# Side-chain replacements in an antibody Fv directed at a NUDIX hydrolase

The target was a NUDIX hydrolase from unclassified Candidatus Peregrinibacteria.

Target sequence: MKTWKTIKSKYVLRNKYLAIRKDDCLMENEKIAKDYFVIEKLDYAMIAAFTKENRLVMVEQYRHPVETIGFELPAGGLTHKNESIKLCAKRELLEETGYSIKSLKKIGEFHAASGILNNKMHLFIGYGAIKTHEQNLDENEQISPLLFSKQKVLKLLKQGKIKDASTALTLSIIINNNLWNI

Starting Fv, with heavy (HC) and light (LC) chains each numbered sequentially: VH: EVQLVESGGGLVQPGGSLRLSCAASGFDDDDALQNWVRQAPGKGLEWVSYIDEDGSNIYYADSVKGRFTISRDNAKNSLYLQMNSLRAEDTAVYYCARHKEKKTPKSLVDVIQYWGQGTLVTVSS VL: DIVMTQSPLSLPVTPGEPASISCRSSQSLVYFKGKTYLDWYLQKPGQSPQLLIYLVSNRASGVPDRFSGSGSGTDFTLKISRVEAEDVGVYYCMQNDWNYTFGQGTRLEIK

Predicted complex (target, then binder):
Amino acid sequence: MKTWKTIKSKYVLRNKYLAIRKDDCLMENEKIAKDYFVIEKLDYAMIAAFTKENRLVMVEQYRHPVETIGFELPAGGLTHKNESIKLCAKRELLEETGYSIKSLKKIGEFHAASGILNNKMHLFIGYGAIKTHEQNLDENEQISPLLFSKQKVLKLLKQGKIKDASTALTLSIIINNNLWNI
Amino acid sequence: EVQLVESGGGLVQPGGSLRLSCAASGFDDDDALQNWVRQAPGKGLEWVSYIDEDGSNIYYADSVKGRFTISRDNAKNSLYLQMNSLRAEDTAVYYCARHKEKKTPKSLVDVIQYWGQGTLVTVSS
Amino acid sequence: DIVMTQSPLSLPVTPGEPASISCRSSQSLVYFKGKTYLDWYLQKPGQSPQLLIYLVSNRASGVPDRFSGSGSGTDFTLKISRVEAEDVGVYYCMQNDWNYTFGQGTRLEIK
């Protein structure tokens, strides 16, 4: 199987918040895939940060596109292309929860939504998180930090109450690899 | 106590190749963002190339794309620049430049904090 | 590419007097969350560049209080409230967002 060749690209919308293009592509079978929509976004980072007491730093957050409040791991996108994805993880943790962390490790890298988005999500784990700052939220954010035990997280996952896919994926990786308790 | 030391500069003819190295010591991390920045004699600073923590994201100035290759070895705390198809306009002092995380009252930012002493590359017939 | 333009390119100053250096970007440096990635560097004679100011107005460690940075959008300023002999060198602004670009440099000289 060979990748398609992009013949033509045109932006339908492009501003500081959102870039959407449509592509015409030559497929392997010589047919043209017309008007394939791509949403362009910078990558984002998500971090599972543990306190010294072995509690997971979580957030409760309102998500307007689905009009719900849910439990998520701290996460956010790069603010610019040259920002380190590792720094992005630490920065979003600090801004959303007030917790600082000195070191972290990547535990995964995944396409965010490969049928329409061109960005990746980067998943991190870190230990020894300490609250050092007050929250610093954007005007358009409603986020409350929480500390969860392992038992609470396992219950929420079993009940299907973690609705954010990247949060559920990150937690499942951590649990399946026995990374909670270091 | 922290130190960046460039090496590998010298005189080379147009069309030639040269490999620059930058050794870091005294840093408490081994995965900082790093750059090459050059300065032609009597001229200003010009960014050359950027490499992220693990080499997943690499960028080049348009003036060097296709000719220069940045790389890193985090185990050795070293940064490299392979320069091919050199031209007279590549004559410059080449600095390696290393980022540091800075805490602000409300956030974190990454800035180019540390610079080596530079290594001179002269491209001349 | 974002072009950074400095003014003046040469700045003779009497010791003890204030100095002001302007930097203009070809497009706005205000990004989402309101952060502006604009840094200032000083290169003293015969030395490597050193970080002076980051994120428009934050002094790097060890930088004296007489240095201050300000600005927004496309227009940025570095001020030295009282110039000292050790301040001699070339000052560069740099946009710290994409494909880093430096201003041309402002040479500050005594007298």

All structures and binding outcomes were predicted from modeled complexes, and none was measured.

## 1. LC Y100G

LC Y100, in CDR-L3 of the starting template, rested against target loop residue N82. Its replacement by glycine was strongly disfavored by the calculation, and the mutant could not be placed reliably on the target. Removing the ring probably cost both packing against N82 and support for the CDR itself.

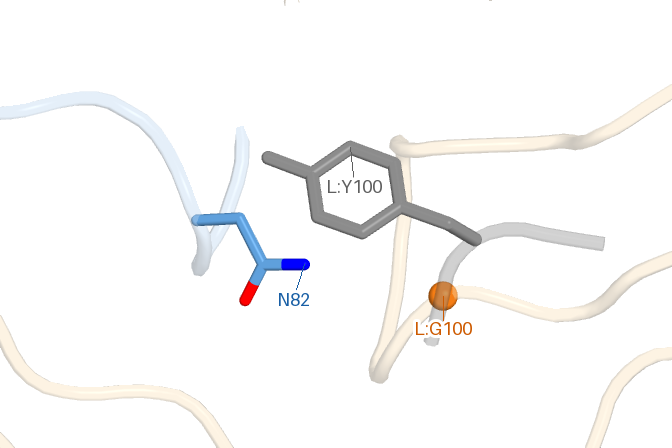
LC Y100G beside target N82, with the old side chain in gray, the replacement in orange and the target in blue. Only one of the repeated predictions is pictured each time, with dashes for its possible hydrogen bonds; the discussion ignores those that don't recur across predictions.

## 2. HC S107R/LC Y37T

HC S107 in CDR-H3 touched and hydrogen-bonded to target helix residue E95, while LC Y37 in CDR-L1 hydrogen-bonded to target T79 and lay against H80. Replacing both gave a large predicted loss. No dependable binding geometry emerged. Arginine may have been too bulky, or threonine too short, but their effects could not be separated.

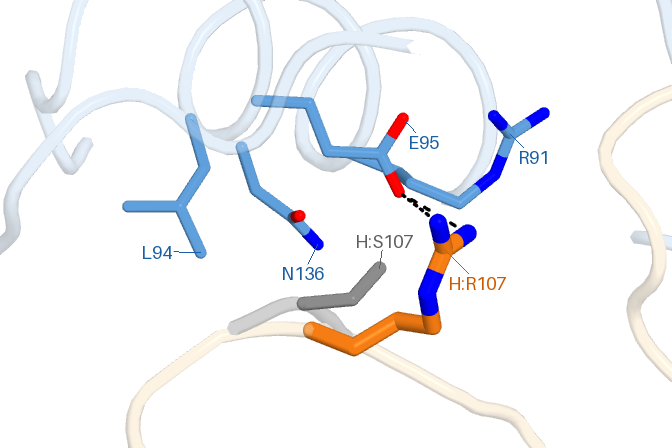
HC S107R with target R91, L94, E95 and N136.

## 3. LC D97L

Leucine replaced LC D97, a CDR-L3 residue lying against target H80. The result was a predicted gain, and this mutant became the template.

The leucine only grazed target H80 and K81, but contacts appeared elsewhere. LC W98 met target L42, the LC N99 backbone hydrogen-bonded to target N82, and HC D54 formed a salt bridge with target K106. Removing a carboxylate, which is costly to shield from water, may have let CDR-L3 settle more favorably against the target.

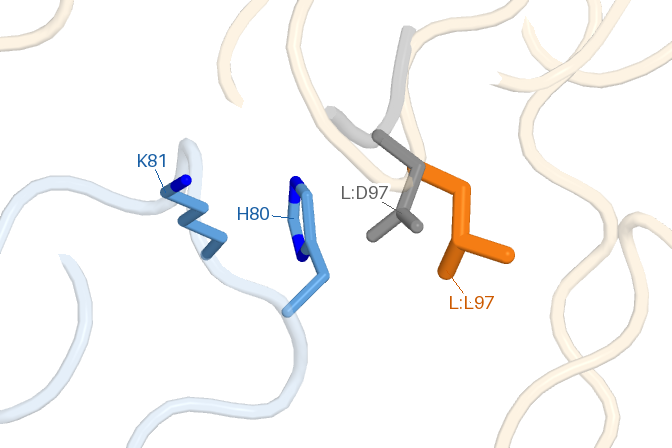
LC D97L with target H80 and K81.

## 4. HC N57R

HC N57 in CDR-H2 had no persistent contact with the target. Arginine at this position was expected to help and was carried into the template.

It hydrogen-bonded to the backbone of target K81 and E83 and leaned on I85. Hydrogen bonds also appeared between HC S56 and target K106, and between LC N99 and target K81. The likely advantage was reach, since arginine carries hydrogen-bond donors far enough to meet loop carbonyls that asparagine cannot.

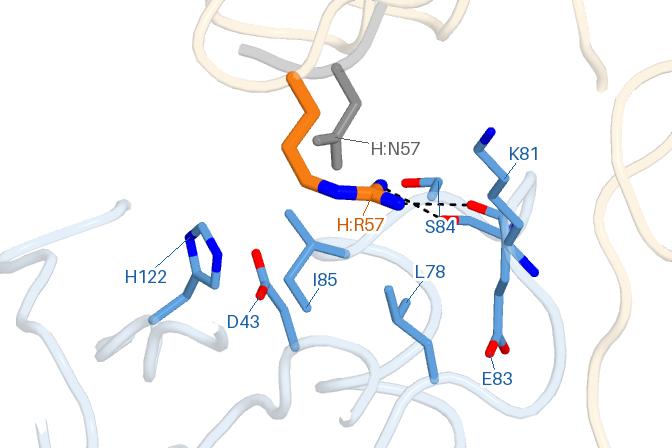
HC N57R among target residues including K81, E83 and I85.

## 5. HC L108E

HC L108 in CDR-H3 nestled against L87, K90, R91 and L94 of the target helix. Glutamate was predicted to be harmful, so leucine stayed.

The glutamate kept contact with only L87 and R91 and formed no salt bridge. Despite its basic residues, this patch seemed to act as a nonpolar surface, built from leucines and the aliphatic stems of lysine and arginine.

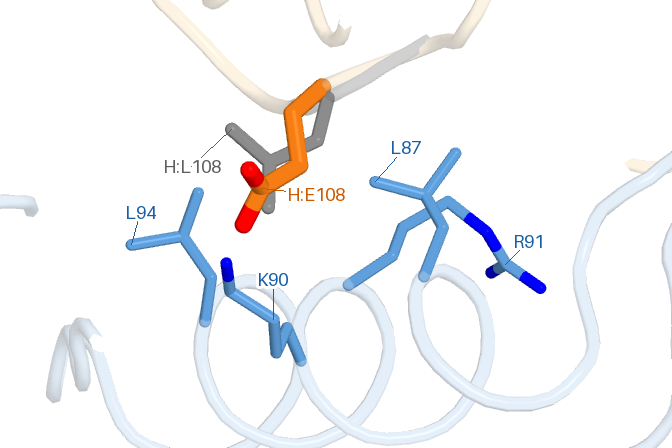
HC L108E with target L87, K90, R91 and L94.

## 6. LC K33R

LC K33 in CDR-L1 formed salt bridges with target E92 and E95, touched D138 and sat near the similarly charged R91. The calculation was indifferent to arginine here, and the template kept lysine.

Arginine lost those bridges and only brushed target D138, E139 and N140. Relief of repulsion from R91 may have compensated, but the contacts did not clearly explain the result.

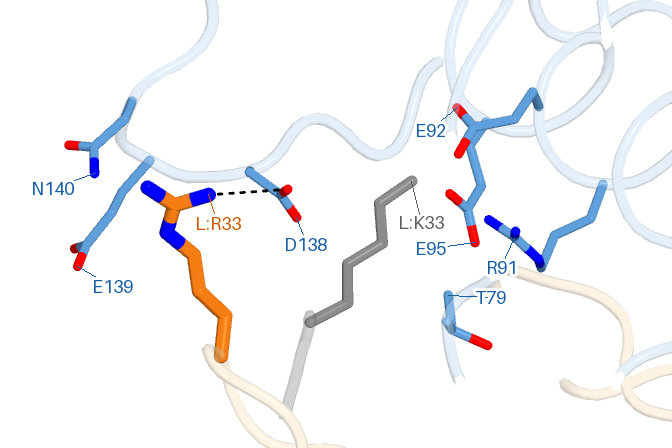
LC K33R among target residues including R91, E92, E95 and D138.

## 7. HC D110S

Serine replaced HC D110, a CDR-H3 residue in contact with target L87. This was expected to hurt and was not retained. Serine scarcely reached L87. Because the aspartate had no salt bridge to the target, reduced packing or an altered CDR-H3 shape seemed the likelier cause.

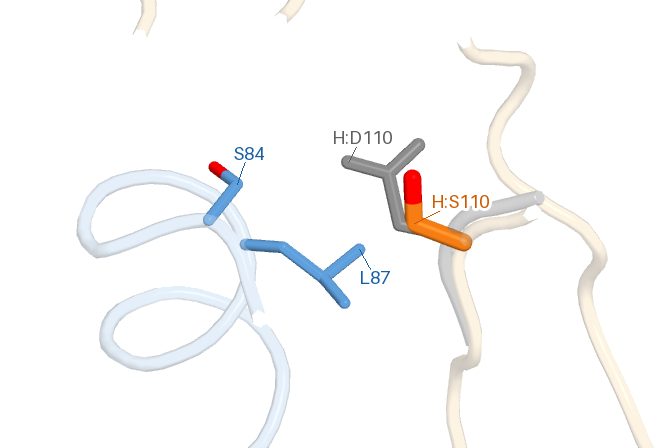
HC D110S with target S84 and L87.

## 8. HC D54N/LC Y31N

HC D54 in CDR-H2 was salt-bridged to target K106, and LC Y31 in CDR-L1 lay against target T79 and H80. Asparagine at both positions was favored by the calculation, and the pair entered the template.

HC N54 hardly touched K106, whereas LC N31 hydrogen-bonded to the T79 backbone. HC E53 gained packing against target S84 and a hydrogen bond to the K86 backbone, and LC K33 gained a salt bridge to target D138. LC K35 no longer sat close to the positive charge of target R91. Hydrogen bonds from HC S56 to target K106 and from the LC N96 backbone to target H80 disappeared. The benefit may have reflected this broad readjustment, and neither replacement could be credited alone.

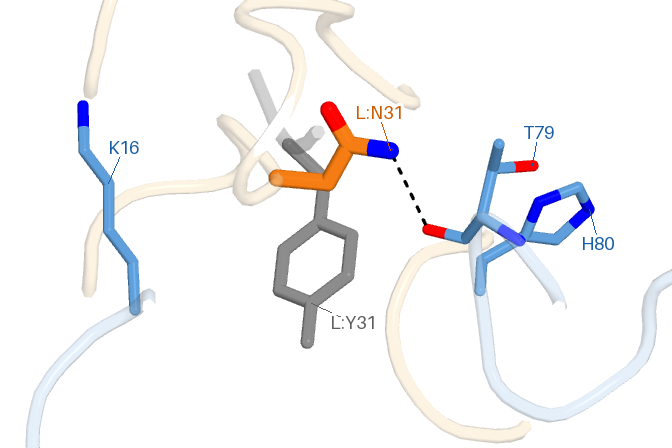
LC Y31N with target K16, T79 and H80.

## 9. LC N31D

LC N31, now hydrogen-bonded to the backbone of target T79, was changed to aspartate. A predicted loss followed, and asparagine was kept.

Aspartate still touched T79 but lost the hydrogen bond, plausibly because a carboxylate cannot donate to a backbone carbonyl. Elsewhere, HC Y59 met target N82, and LC K35 gained a salt bridge to target E95 while again approaching R91.

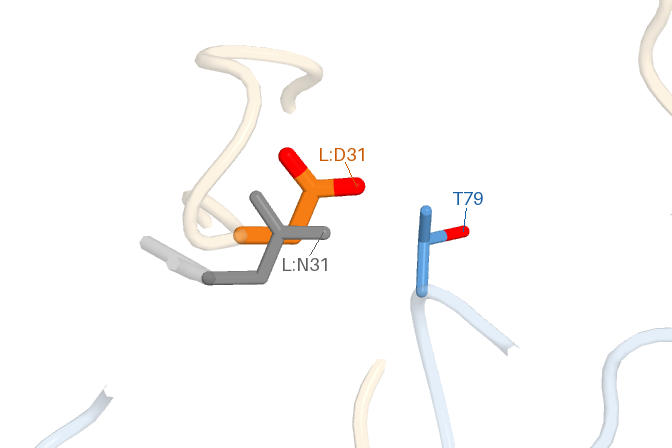
LC N31D with target T79.

## 10. HC R57S

Serine replaced HC R57, which hydrogen-bonded to the backbone of target K81 and E83. The mutant was predicted to be very harmful to binding and was set aside.

Serine made no lasting target contact. HC Y50 also lost its packing against target N82, as did HC E53 against target S84 and K86, and new contacts in CDR-H3 and CDR-L1 did not compensate. The arginine appeared to anchor CDR-H2 to the target loop.

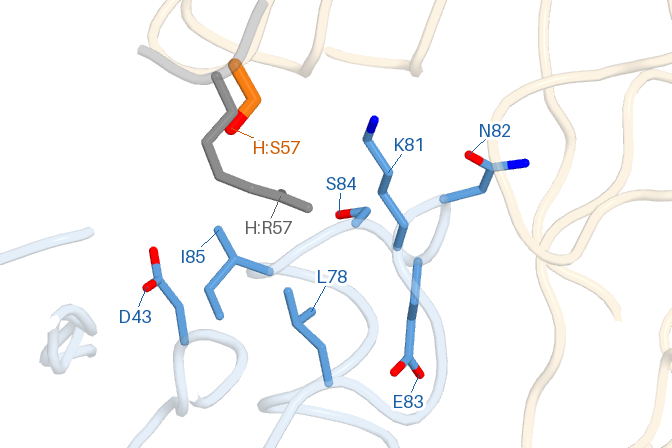
HC R57S among target residues including K81, N82 and E83.

## 11. HC Y50F

HC Y50 in CDR-H2 pressed against target N82 and hydrogen-bonded to its backbone. Phenylalanine was predicted to be harmless, though it was not adopted. The ring stayed against N82 without the hydrogen bond, which suggested that packing mattered more here than the hydroxyl.

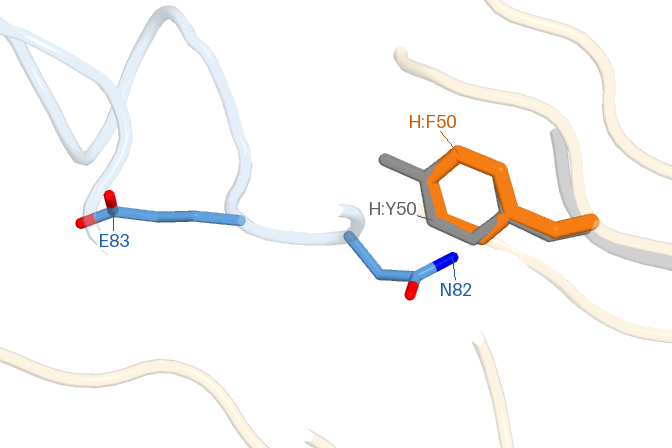
HC Y50F with target N82 and E83.

## 12. HC L33I/HC Y59F

HC L33 in CDR-H1 contacted target S84, and HC Y59 in CDR-H2 contacted target K81. Together, these conservative replacements produced no appreciable predicted change, and the template stood.

Both new side chains kept the same partners. HC R57 gained a salt bridge to target D43, while HC E53 lost its packing against target S84 and its bond to the K86 backbone. Similar size and character apparently sufficed, although offsetting effects remained possible.

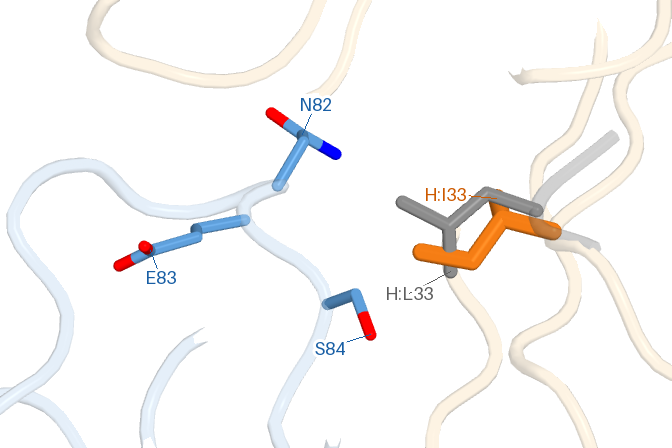
HC L33I with target N82, E83 and S84.

## 13. HC L33F/HC Y59K

The same HC positions, which touched target S84 and K81 respectively, next received phenylalanine and lysine. The calculation heavily disfavored this pair, leaving the template unchanged.

HC F33 touched target N82 and S84, but HC K59 found no stable partner. HC Y50 traded its packing and backbone bond at target N82 for a different hydrogen bond to that residue. LC W98 lost target L42, although LC Y37 and LC N96 gained bonds to target H80. Crowding by phenylalanine, loss of the tyrosine ring or repulsion between lysine and target K81 could each have contributed.

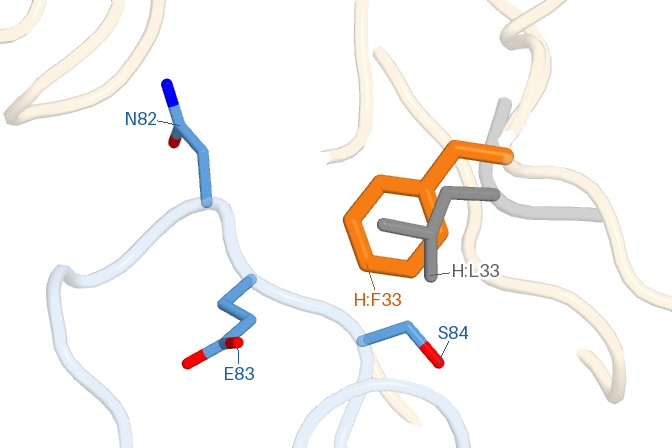
HC L33F with target N82, E83 and S84.

## 14. HC N54S

HC N54 made only glancing contact with target K106. Serine was expected neither to help nor to hurt, and asparagine remained. The serine had no consistent target contact, so this position probably contributed little in the current template.

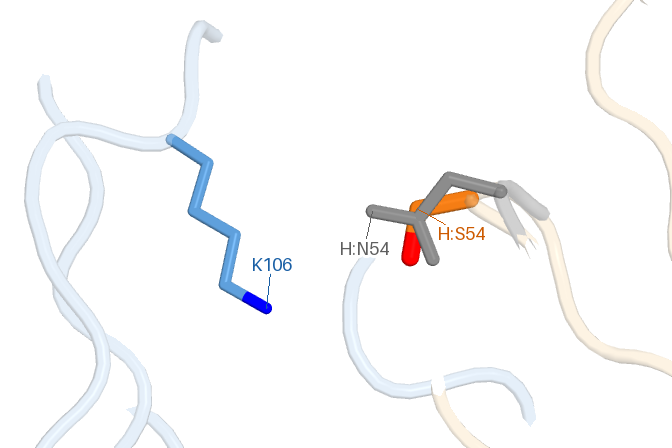
HC N54S with target K106.

## 15. HC R57T

Threonine was placed at HC 57, where arginine bonded to the backbone of target K81 and E83. The predicted loss was large, and arginine was retained.

Threonine did not engage the target. LC N99 lost a hydrogen bond to target N82, while LC N96 gained one to N82 and LC Y37 to target H80. Like asparagine and serine, threonine was presumably too short to reach the loop.

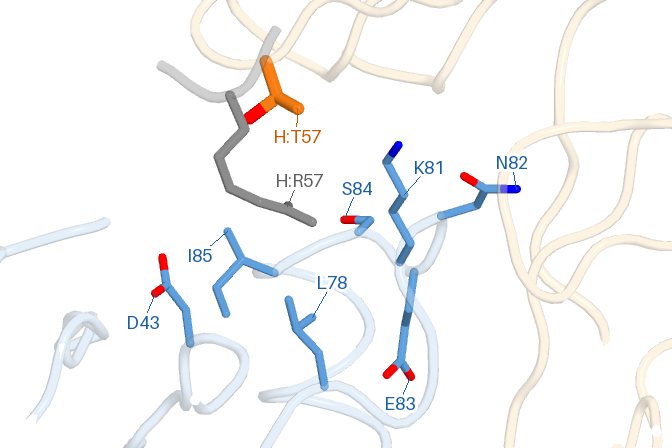
HC R57T among target residues including K81, N82 and E83.

## 16. HC Y59I/HC P105R

HC Y59 lay against target K81, and HC P105 in CDR-H3 just skimmed target H133. The double replacement was disfavored by the calculation and was not kept.

Both new residues preserved those contacts, so local interactions did not explain the outcome. HC E53 lost contacts with target S84 and K86, and LC hydrogen bonds around target H80 and N82 rearranged. Loss of either the flat ring or the proline's backbone restraint may have been responsible.

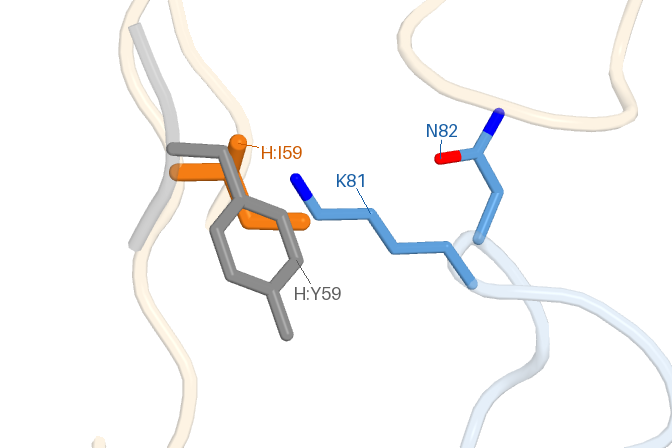
HC Y59I with target K81 and N82.

## The final design and the preferences of the target

Mutant 8 was the best design, carrying HC D54N/HC N57R/LC Y31N/LC D97L. It showed a large predicted gain over the starting Fv, and its interface was modeled with confidence.

Final sequence: VH: EVQLVESGGGLVQPGGSLRLSCAASGFDDDDALQNWVRQAPGKGLEWVSYIDENGSRIYYADSVKGRFTISRDNAKNSLYLQMNSLRAEDTAVYYCARHKEKKTPKSLVDVIQYWGQGTLVTVSS VL: DIVMTQSPLSLPVTPGEPASISCRSSQSLVNFKGKTYLDWYLQKPGQSPQLLIYLVSNRASGVPDRFSGSGSGTDFTLKISRVEAEDVGVYYCMQNLWNYTFGQGTRLEIK

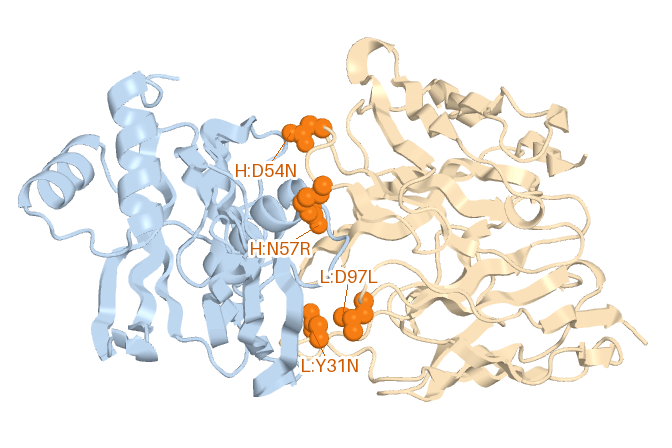
The final complex, with the target in pale blue, the binder in pale orange and side chains that differ from the start as orange spheres.

Along the target loop from T79 to S84, the predictions favored hydrogen bonds to the backbone, surrounded by aromatic packing. The clearest preference was for arginine at HC 57 over short polar residues. At LC 31 an amide was preferred to a carboxylate, and at LC 97 leucine was preferred to aspartate. Rings at HC 50, HC 59, LC 98 and LC 100 covered target K81 and N82, and the HC 50 hydroxyl appeared dispensable. Paired replacements suggested, less firmly, keeping a medium-sized aliphatic residue at HC 33, a ring at HC 59, tyrosine at LC 37 and serine at HC 107.

On the adjoining target helix, the predictions favored nonpolar leucine at HC 108 and aspartate over serine at HC 110. Salt bridges from HC D31 to target K86 and from HC E101 to target K90 persisted but were never tested. HC 54 and LC 33 tolerated conservative replacements. The changes to avoid, according to the calculation, were shortening HC R57, removing the LC Y100 side chain, and placing an acid at LC 31 or HC 108, even though basic target residues flanked the latter.